Researcher: How does this 86-residue minibinder sit on its target, a helix-turn-helix domain-containing protein from Streptomyces?

Target: MTIAVEPAAPEYVWTANNALVFTPRGMPPASYPVLIHLLGRQEPGGRCLVTHGTLAAEIGITRSKVTRGLQHLAFARMVWKEGNGSYRLSPLIAGFRTPAEQLHAIGAMDDDDRFDHPDFQERYEHQIEQHEEEKRAKAAERQRRLEPPIDLATRRRT

Starting design: SIEKRLEKALEALVKIGSSKDFEDRVEDVIEIIKEKGSKVNPGFYKLLIALIVGFIDSVKKEGDDDEKRDQIKAVLKSLRFILESS

A model of the two together, with the target as the first chain:
């Protein structure tokens, strides 16, 4: 069964397009070109072998904006990091070679990793709040460590 | 050029409120994309429509016009990339 045609599309043939009705409000603008770019770069099944620097250069935005864009895509459960220079598109939006592979990947997802839930907006906002709380806690601890020891009782005796 | 038409269409979308006119203007953007991309999977256009809508909603909240323009150029590069890959 040989077909002499040029490949018409990326390596995948299916997309779970209905899942994008759950795109949260509040993502920074850079999340969108980053996501679109990853959709174009993906291997079948959604793995994206690319660095922040390469994404920044190809999209034409700063590394800082790429990093923030990816961070919010993770809050939205659309893209997550699997390792250095390795990202995974959610099976809900990734391209697969066959519908069977797609259904299998979706069926294997933990509920907490799925973004196709009626309260997706609240879940996304919760991730932002938790991240901001973690930042405040880390900043407070860093500030405490950077402050020199102060012996005010000794200084007053002089 | 096709890229310039897309840029102007996206800039116009940033200025339109959320309405039926907005949806019609998104369709115009998609028609321009279809002129460039010959064999894109039909389900993928639904994905692109949703992402363009989300992008415009997000960009409208930027207070800096230079930043809005930079973000429009960024999404154009990603759209060009995915269309040239297909």
């Amino acid at each position: 069964m040989t077909i002499a045609v040029e490949p018409a599309a990326p390596e995948y043939v299916w997309t779970a397009n209905n899942a994008l009705v759950f795109t949260p409000r509040g993502m920074p603008p850079a999340s969108y070109p980053v996501l679109i770019h990853l959709l174009g770069r993906q291997e079948p099944g959604g793995r994206c072998l690319v660095t922040h620097g390469t994404l920044a250069a190809e999209i034409g935005i700063t590394r800082s904006k790429v990093t923030r864009g990816l961070q919010h895509l993770a809050f939205a459960r659309m893209v997550w990091k699997e390792g250095n220079g390795s990202y995974r598109l959610s099976p809900l939006i990734a391209g697969f070679r066959t519908p069977a592979e797609q259904l299998h990947a979706i069926g294997a997802m933990d509920d907490d990793d799925r973004f196709d839930h009626p309260d997706f907006q609240e879940r996304y906002e919760h991730q932002i709040e938790q991240h901001e709380e973690e930042k405040r806690a880390k900043a407070a601890e860093r500030q405490r460590r950077l402050e020199p020891p102060i012996d005010l009782a000794t200084r007053r005796r002089t | 050029s096709i890229e310039k038409r897309l840029e102007k269409a996206l800039e116009a979308l940033v200025k339109i409120g959320s309405s039926k006119d907005f949806e019609d203007r998104v369709e115009d953007v998609i028609e321009i994309i279809k002129e460039k991309g010959s064999k894109v999977n039909p389900g993928f256009y639904k994905l692109l429509i949703a992402l363009i809508v989300g992008f415009i909603d997000s960009v409208k909240k930027e207070g800096d016009d230079d930043e809005k323009r930079d973000q429009i150029k960024a999404v154009l590069k990603s759209l060009r990339f995915i269309l040239e890959s297909s």

Modeller: All structures and changes in binding here are predictions, not measurements. The binder's third helix lays Leu47, Ala50, Leu51 and Phe55 across the target's Leu20 and the helix carrying Tyr32, Pro33 and Ile36. Its fourth helix follows that target helix from Pro29 to Arg41. Binder Ser58, Gln71 and Ser78 supply hydrogen bonds, and Glu67 forms a salt bridge with target Lys65.

Researcher: What happens with Ser78→Ile and Leu79→Met in the binder?

Modeller: The modelled interface deteriorates sharply. No reliable pose emerges, so the new contacts are unknown. Ser78 hydrogen-bonds to the target's His37 and Pro33 backbone, while Leu79 rests on its Ile36. Isoleucine is bulkier than serine and lacks the hydroxyl, which may explain the loss.

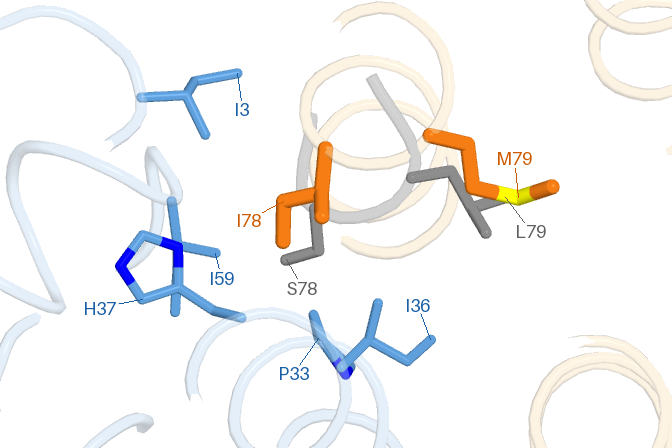
Ser78→Ile and Leu79→Met near target Pro33, Ile36 and His37, with old side chains gray, new ones orange and target residues blue. Dashes in these pictures mark polar contacts in a single prediction; the text goes by what most predictions agree on, which may be fewer bonds.

Researcher: And Ala50→Gly with Phe55→Met?

Modeller: That is a much poorer predicted binder. Glycine only grazes target Leu20, which alanine touched, and methionine keeps the ring's contact with target Tyr32 but not Pro33. Both thin the hydrophobic cover, and glycine may also loosen the helix.

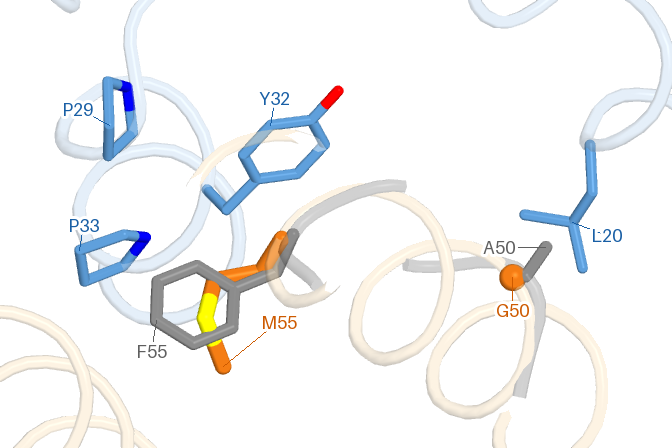
Ala50→Gly and Phe55→Met beside target Leu20, Tyr32 and Pro33.

Researcher: What about Glu67→Tyr and Ser78→Val?

Modeller: The pair underperforms badly in silico. Tyrosine lies against target Pro29 and Lys65 but gives up the salt bridge. Valine touches target Ile36, His37 and Ile59 without serine's hydrogen bonds. Nonpolar contact seems a poor exchange for these polar links.

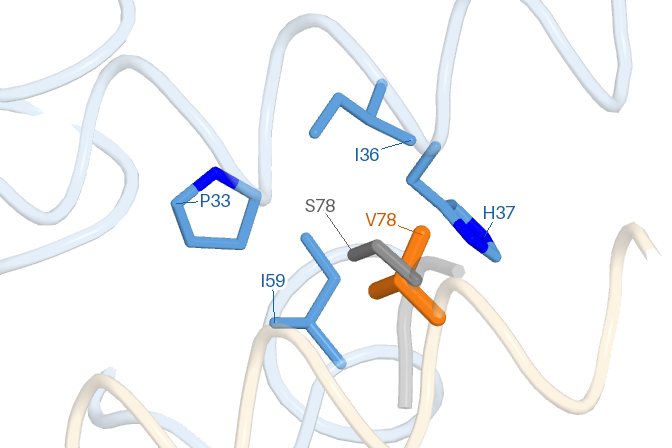
Ser78→Val among target Pro33, Ile36, His37 and Ile59.

Researcher: How do Ser58→Leu and Val59→Phe fare?

Modeller: They are predicted to be very harmful. Both still touch target Pro29, but leucine loses serine's hydrogen bond to the target's Met27 backbone and its contact with Tyr32. This end of the third helix may have little room for added bulk.

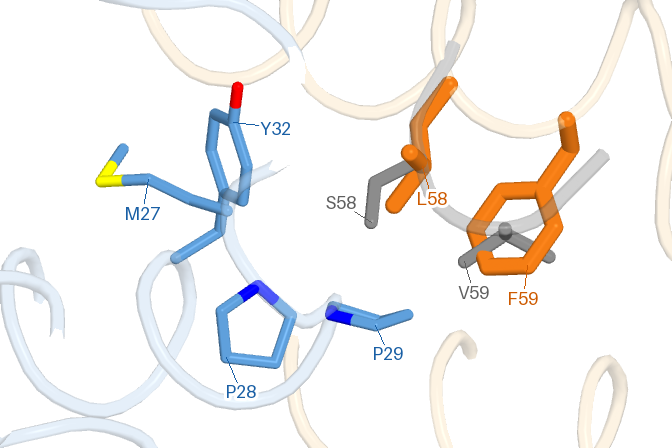
Ser58→Leu and Val59→Phe near target Met27, Pro29 and Tyr32.

Researcher: Take Lys39→Val, Gly43→Arg and Gln71→Val.

Modeller: Together they are predicted to be harmless, with no clear gain. Binder position 39 makes no lasting contact either way. Arg43 reaches target Trp14 and Thr15, while Val71 stays on target Pro29 but loses the hydrogen bond to Ala30's backbone. Those effects may cancel, and the starting design remains the parent.

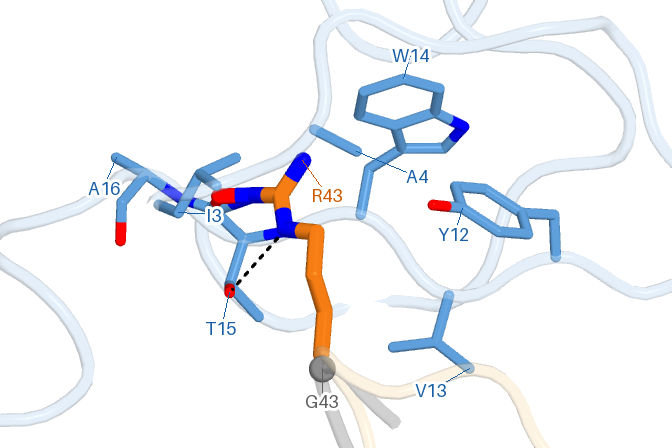
Gly43→Arg beside target Trp14 and Thr15.

Researcher: What do Ser58→Lys and Phe81→Leu do?

Modeller: The modelled interface deteriorates greatly. Leucine keeps phenylalanine's target partners, His37, Gly40 and Arg41. Lysine lies along target Pro28 and Pro29, giving up the Met27 hydrogen bond and Tyr32 contact. That echoes the earlier leucine at 58, suggesting that serine's small, polar side chain suits the spot.

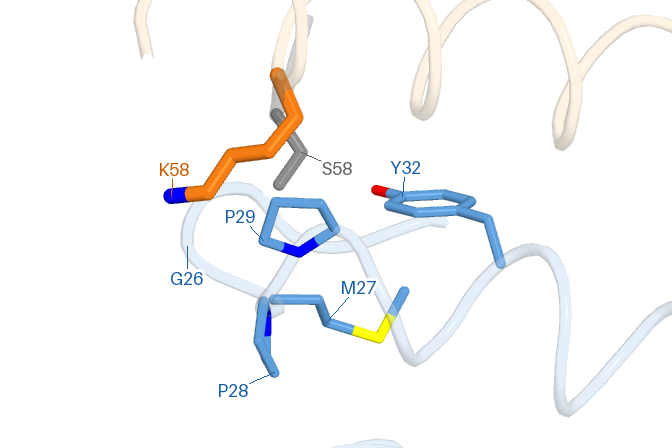
Ser58→Lys near target Met27, Pro28, Pro29 and Tyr32.

Researcher: And Asn41→Phe, Lys61→Ile and Phe81→Trp?

Modeller: This is a better predicted binder and becomes the parent. In a binder loop, Asn41 only brushed target Val13, whereas phenylalanine meets target Ala9 and Trp14. Trp81 sets a broader ring against target His37, Gly40 and Arg41, and binder position 61 has no stable contact before or after. Either aromatic could bury more surface, but the round cannot separate the mutations.

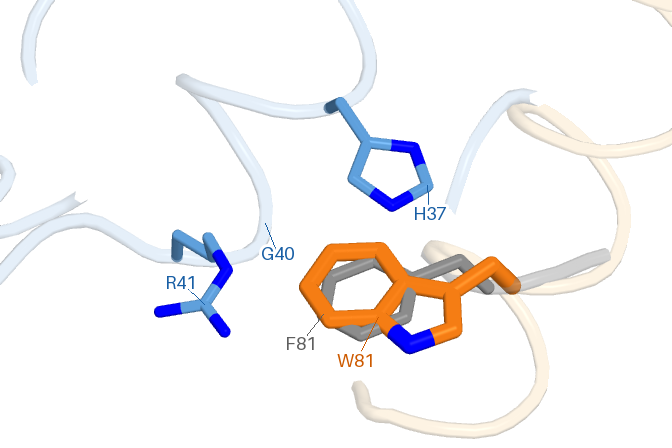
Phe81→Trp against target His37, Gly40 and Arg41.

Researcher: How about Phe44→Leu, Leu47→Ile and Val59→Ile?

Modeller: The modelled interface holds roughly level, so the parent stays. Binder position 44 lets go of target Trp14, position 47 withdraws from target Leu20, Leu39 and Ile93, and position 59 remains on target Pro29. Binder Leu48 picks up target Ile36, perhaps offsetting the losses.

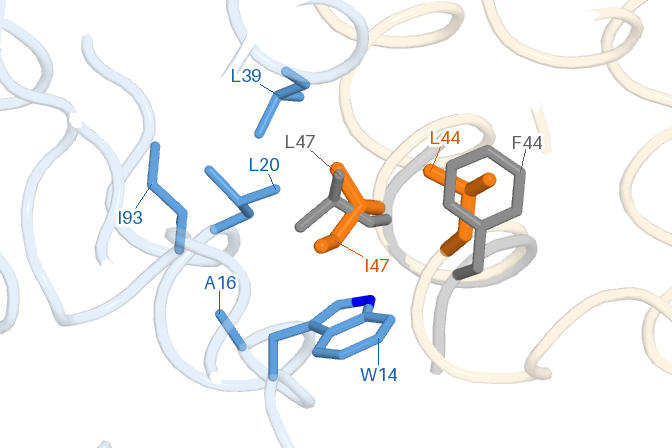
Phe44→Leu and Leu47→Ile near target Trp14, Leu20, Leu39 and Ile93.

Researcher: What comes of Lys46→Thr with Ala50→Val?

Modeller: The pair outperforms the parent in silico and is carried forward. Threonine drops lysine's hydrogen bond to target Asn18, while valine offers target Leu20 more hydrophobic surface than alanine did. Binder Phe55, Ser78 and Trp81 also pick up target Pro33, His37 and Glu58, respectively. A snugger fit is plausible, though neither mutation is tested alone.

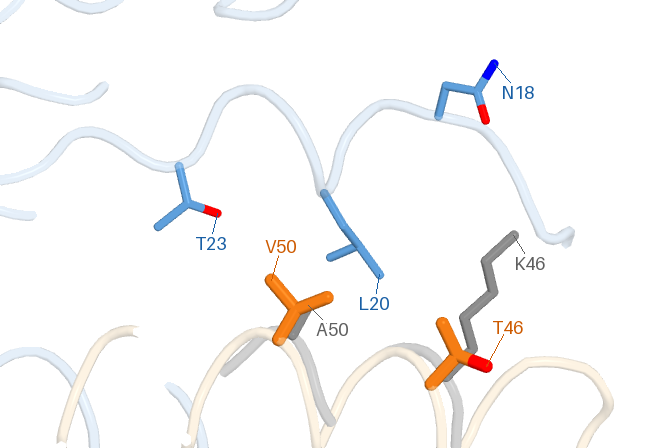
Lys46→Thr and Ala50→Val beside target Asn18, Leu20 and Thr23.

Researcher: And Phe41→Ile, Leu51→Phe and Phe55→Arg?

Modeller: They are predicted to be severely harmful, leaving no trustworthy pose. In the parent, Phe41 covers target Tyr12, Val13 and Trp14, Leu51 meets target Leu35 and Ile36, and Phe55 spans target Pro29, Tyr32 and Pro33. Crowding at 51 or a charge at 55 could upset this largely nonpolar fit.

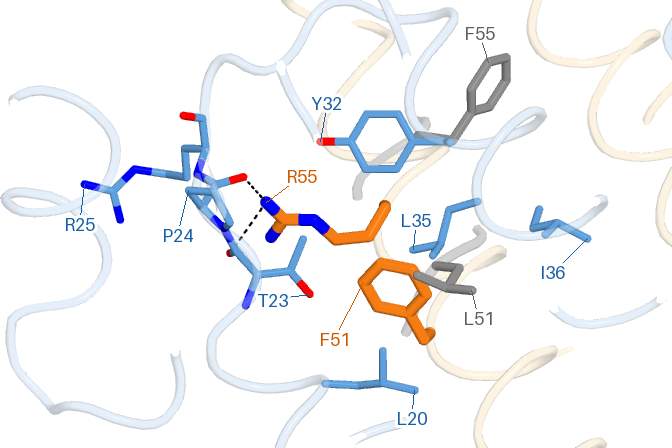
Leu51→Phe and Phe55→Arg near target Leu20, Tyr32, Leu35 and Ile36.

Researcher: What about Val50→Ile with Gln71→Arg?

Modeller: The result is a far poorer predicted binder. Isoleucine still meets target Leu20. Arginine keeps target Pro29 but loses Ala30, hydrogen bond included. Valine at 71 lost that bond in a neutral round, so arginine's length, or its charge near target Lys65, may matter more.

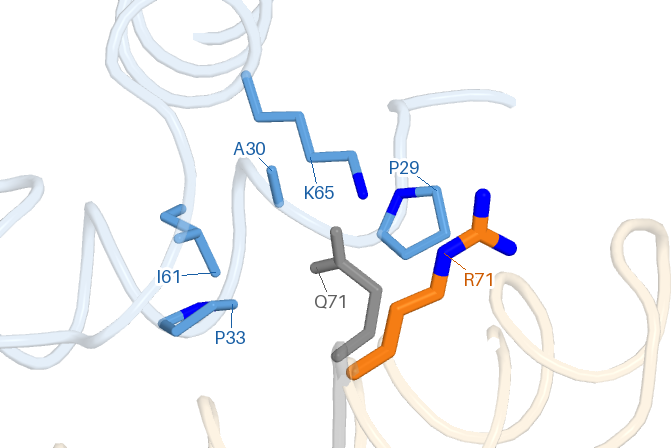
Gln71→Arg near target Pro29, Ala30 and Lys65.

Researcher: How do Leu47→Trp and Val59→Arg compare with the parent?

Modeller: They underperform by a wide margin in silico. Tryptophan keeps target Leu20 and trades Trp14 for Ile93, while arginine leaves target Pro29. Binder Ser58's hydrogen bond and Glu67's salt bridge disappear too, suggesting that the larger side chains shift the binder's seating.

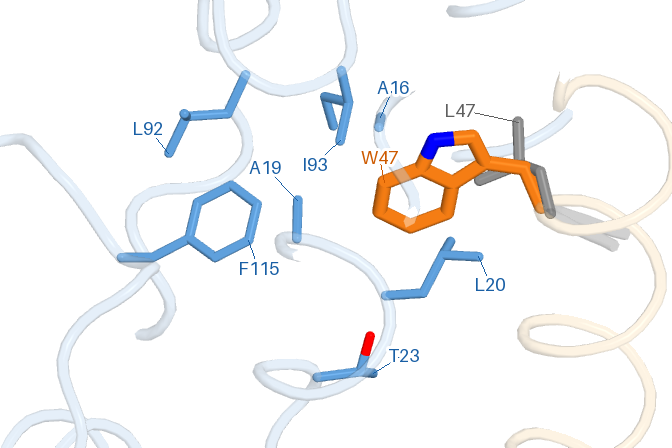
Leu47→Trp near target Leu20 and Ile93.

Researcher: Take Phe44→Asp, Val75→Met and Ser85→Val.

Modeller: The modelled interface deteriorates. Binder positions 44 and 85 make little contact before or after. Methionine extends valine's reach from target Pro33 to Tyr32 and Ile36, but binder Phe55 loses Pro33 and Gln71 its hydrogen bond. The longer side chain may displace its neighbours.

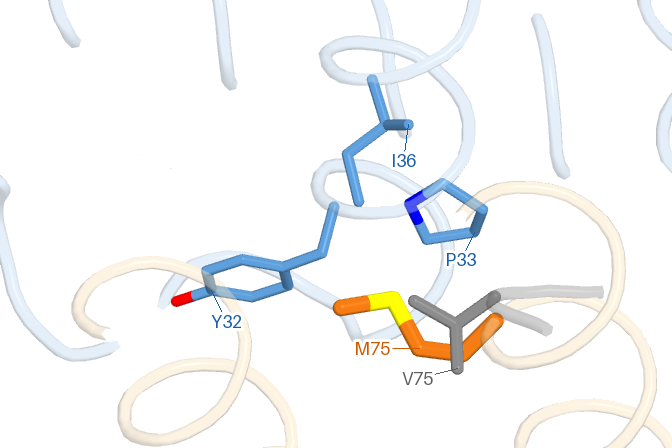
Val75→Met against target Tyr32, Pro33 and Ile36.

Researcher: And Thr46→Ile, Leu51→Tyr and Gly54→Pro?

Modeller: That combination is predicted to be highly harmful, and no dependable pose forms. Thr46 has no lasting contact to lose. Tyrosine may be too large for leucine's place by target Leu35 and Ile36, and proline could kink the third helix where Gly54 skims target Tyr32.

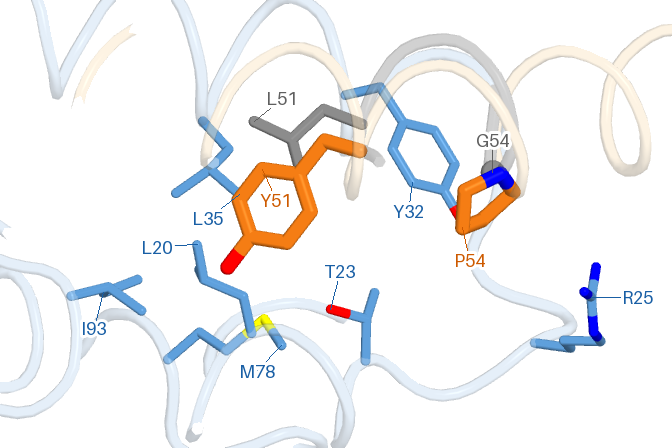
Leu51→Tyr and Gly54→Pro near target Leu20, Tyr32 and Leu35.

Researcher: What happens with Phe41→Val, Phe44→Leu and Ala74→Pro?

Modeller: They make a poorer predicted binder. Val41 keeps target Tyr12 and Trp14 but loses Val13, while Leu44 gains Trp14. Pro74 adds target Ile61 to alanine's Pro33 contact, yet binder Gln71 loses target Ala30. Proline may distort the fourth helix, and the smaller residue at 41 may also cost something.

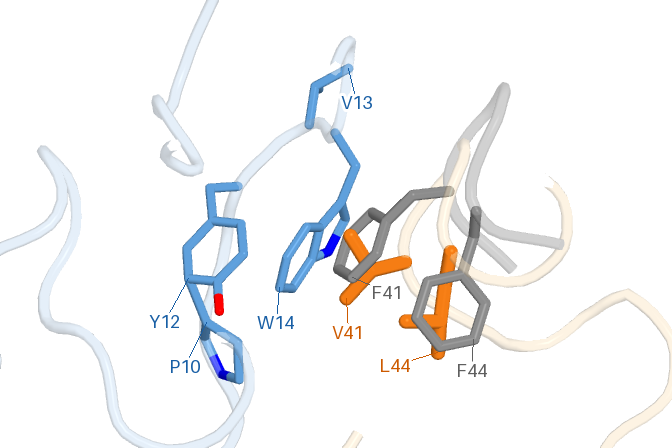
Phe41→Val and Phe44→Leu beside target Tyr12, Val13 and Trp14.

Researcher: How about Phe41→Trp, Val50→Ala and Phe55→Ile?

Modeller: In silico they underperform heavily, with no credible pose. Tryptophan enlarges the ring facing target Tyr12 to Trp14, alanine offers target Leu20 less, and isoleucine removes the ring over target Tyr32 and Pro33. Alanine allowed a pose in earlier parents, so suspicion falls more on the other mutations.

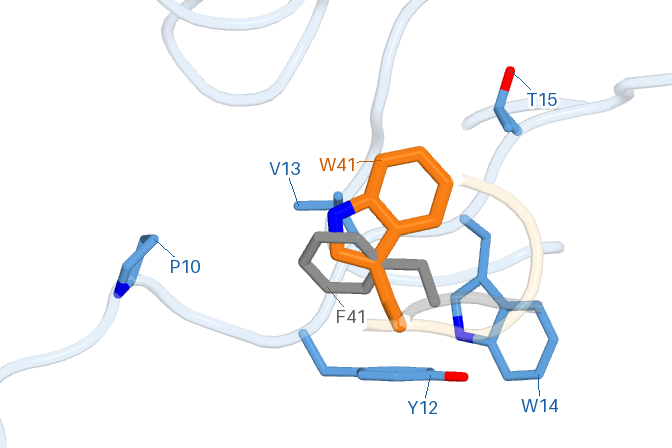
Phe41→Trp near target Tyr12, Val13 and Trp14.

Researcher: And Val50→Leu with Leu79→Met?

Modeller: These are predicted to be harmless but no better, so the parent stays. Leucine touches target Val21 as well as Leu20, and methionine keeps target Ile36, though a few contacts fade elsewhere. Tolerance of Met79 here points to Ser78→Ile as the likelier problem in the first round, albeit on a different parent.

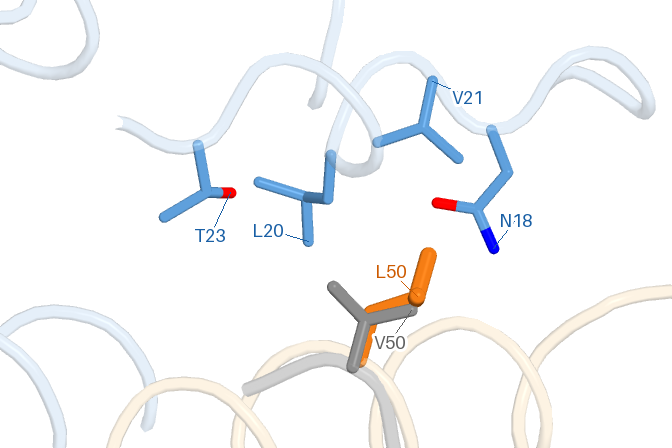
Val50→Leu beside target Leu20 and Val21.

Researcher: Which design comes out best overall?

Modeller: The one carrying Asn41→Phe, Lys46→Thr, Ala50→Val, Lys61→Ile and Phe81→Trp. It is a better predicted binder than the start, with a confidently modelled interface.

Final design: SIEKRLEKALEALVKIGSSKDFEDRVEDVIEIIKEKGSKVFPGFYTLLIVLIVGFIDSVKIEGDDDEKRDQIKAVLKSLRWILESS

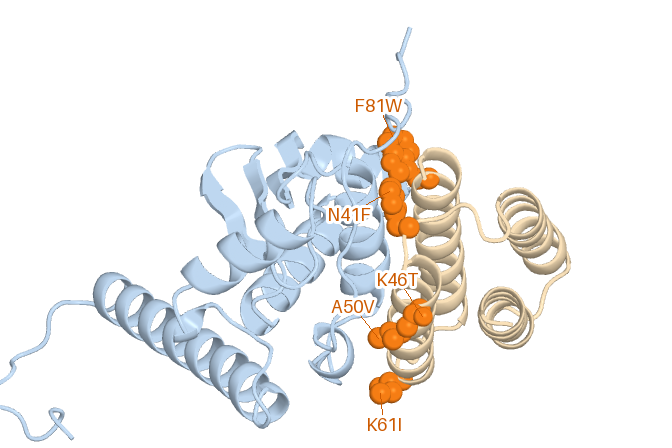
The whole final complex, with the target pale blue, the binder pale orange and side chains that differ from the start as orange spheres.

Researcher: What does this target want from a binder?

Modeller: The predictions favor medium-sized aliphatic side chains at binder positions 47, 50, 51 and 79, covering the target's Leu20, Leu35 and Ile36, with valine or leucine at 50. They favor aromatic rings at binder 41 against target Tyr12 to Trp14, at 55 over Tyr32 and Pro33, and at 81 along His37 to Arg41. The small hydrogen-bonding serines at binder 58 and 78 look worth keeping, as does Glu67 opposite target Lys65.

They disfavor replacing those serines or Phe55, large rings at binder 47 or 51, arginine at 59 or 71, and proline within the contact helices. Because mutations always come in groups here, each preference remains an inference.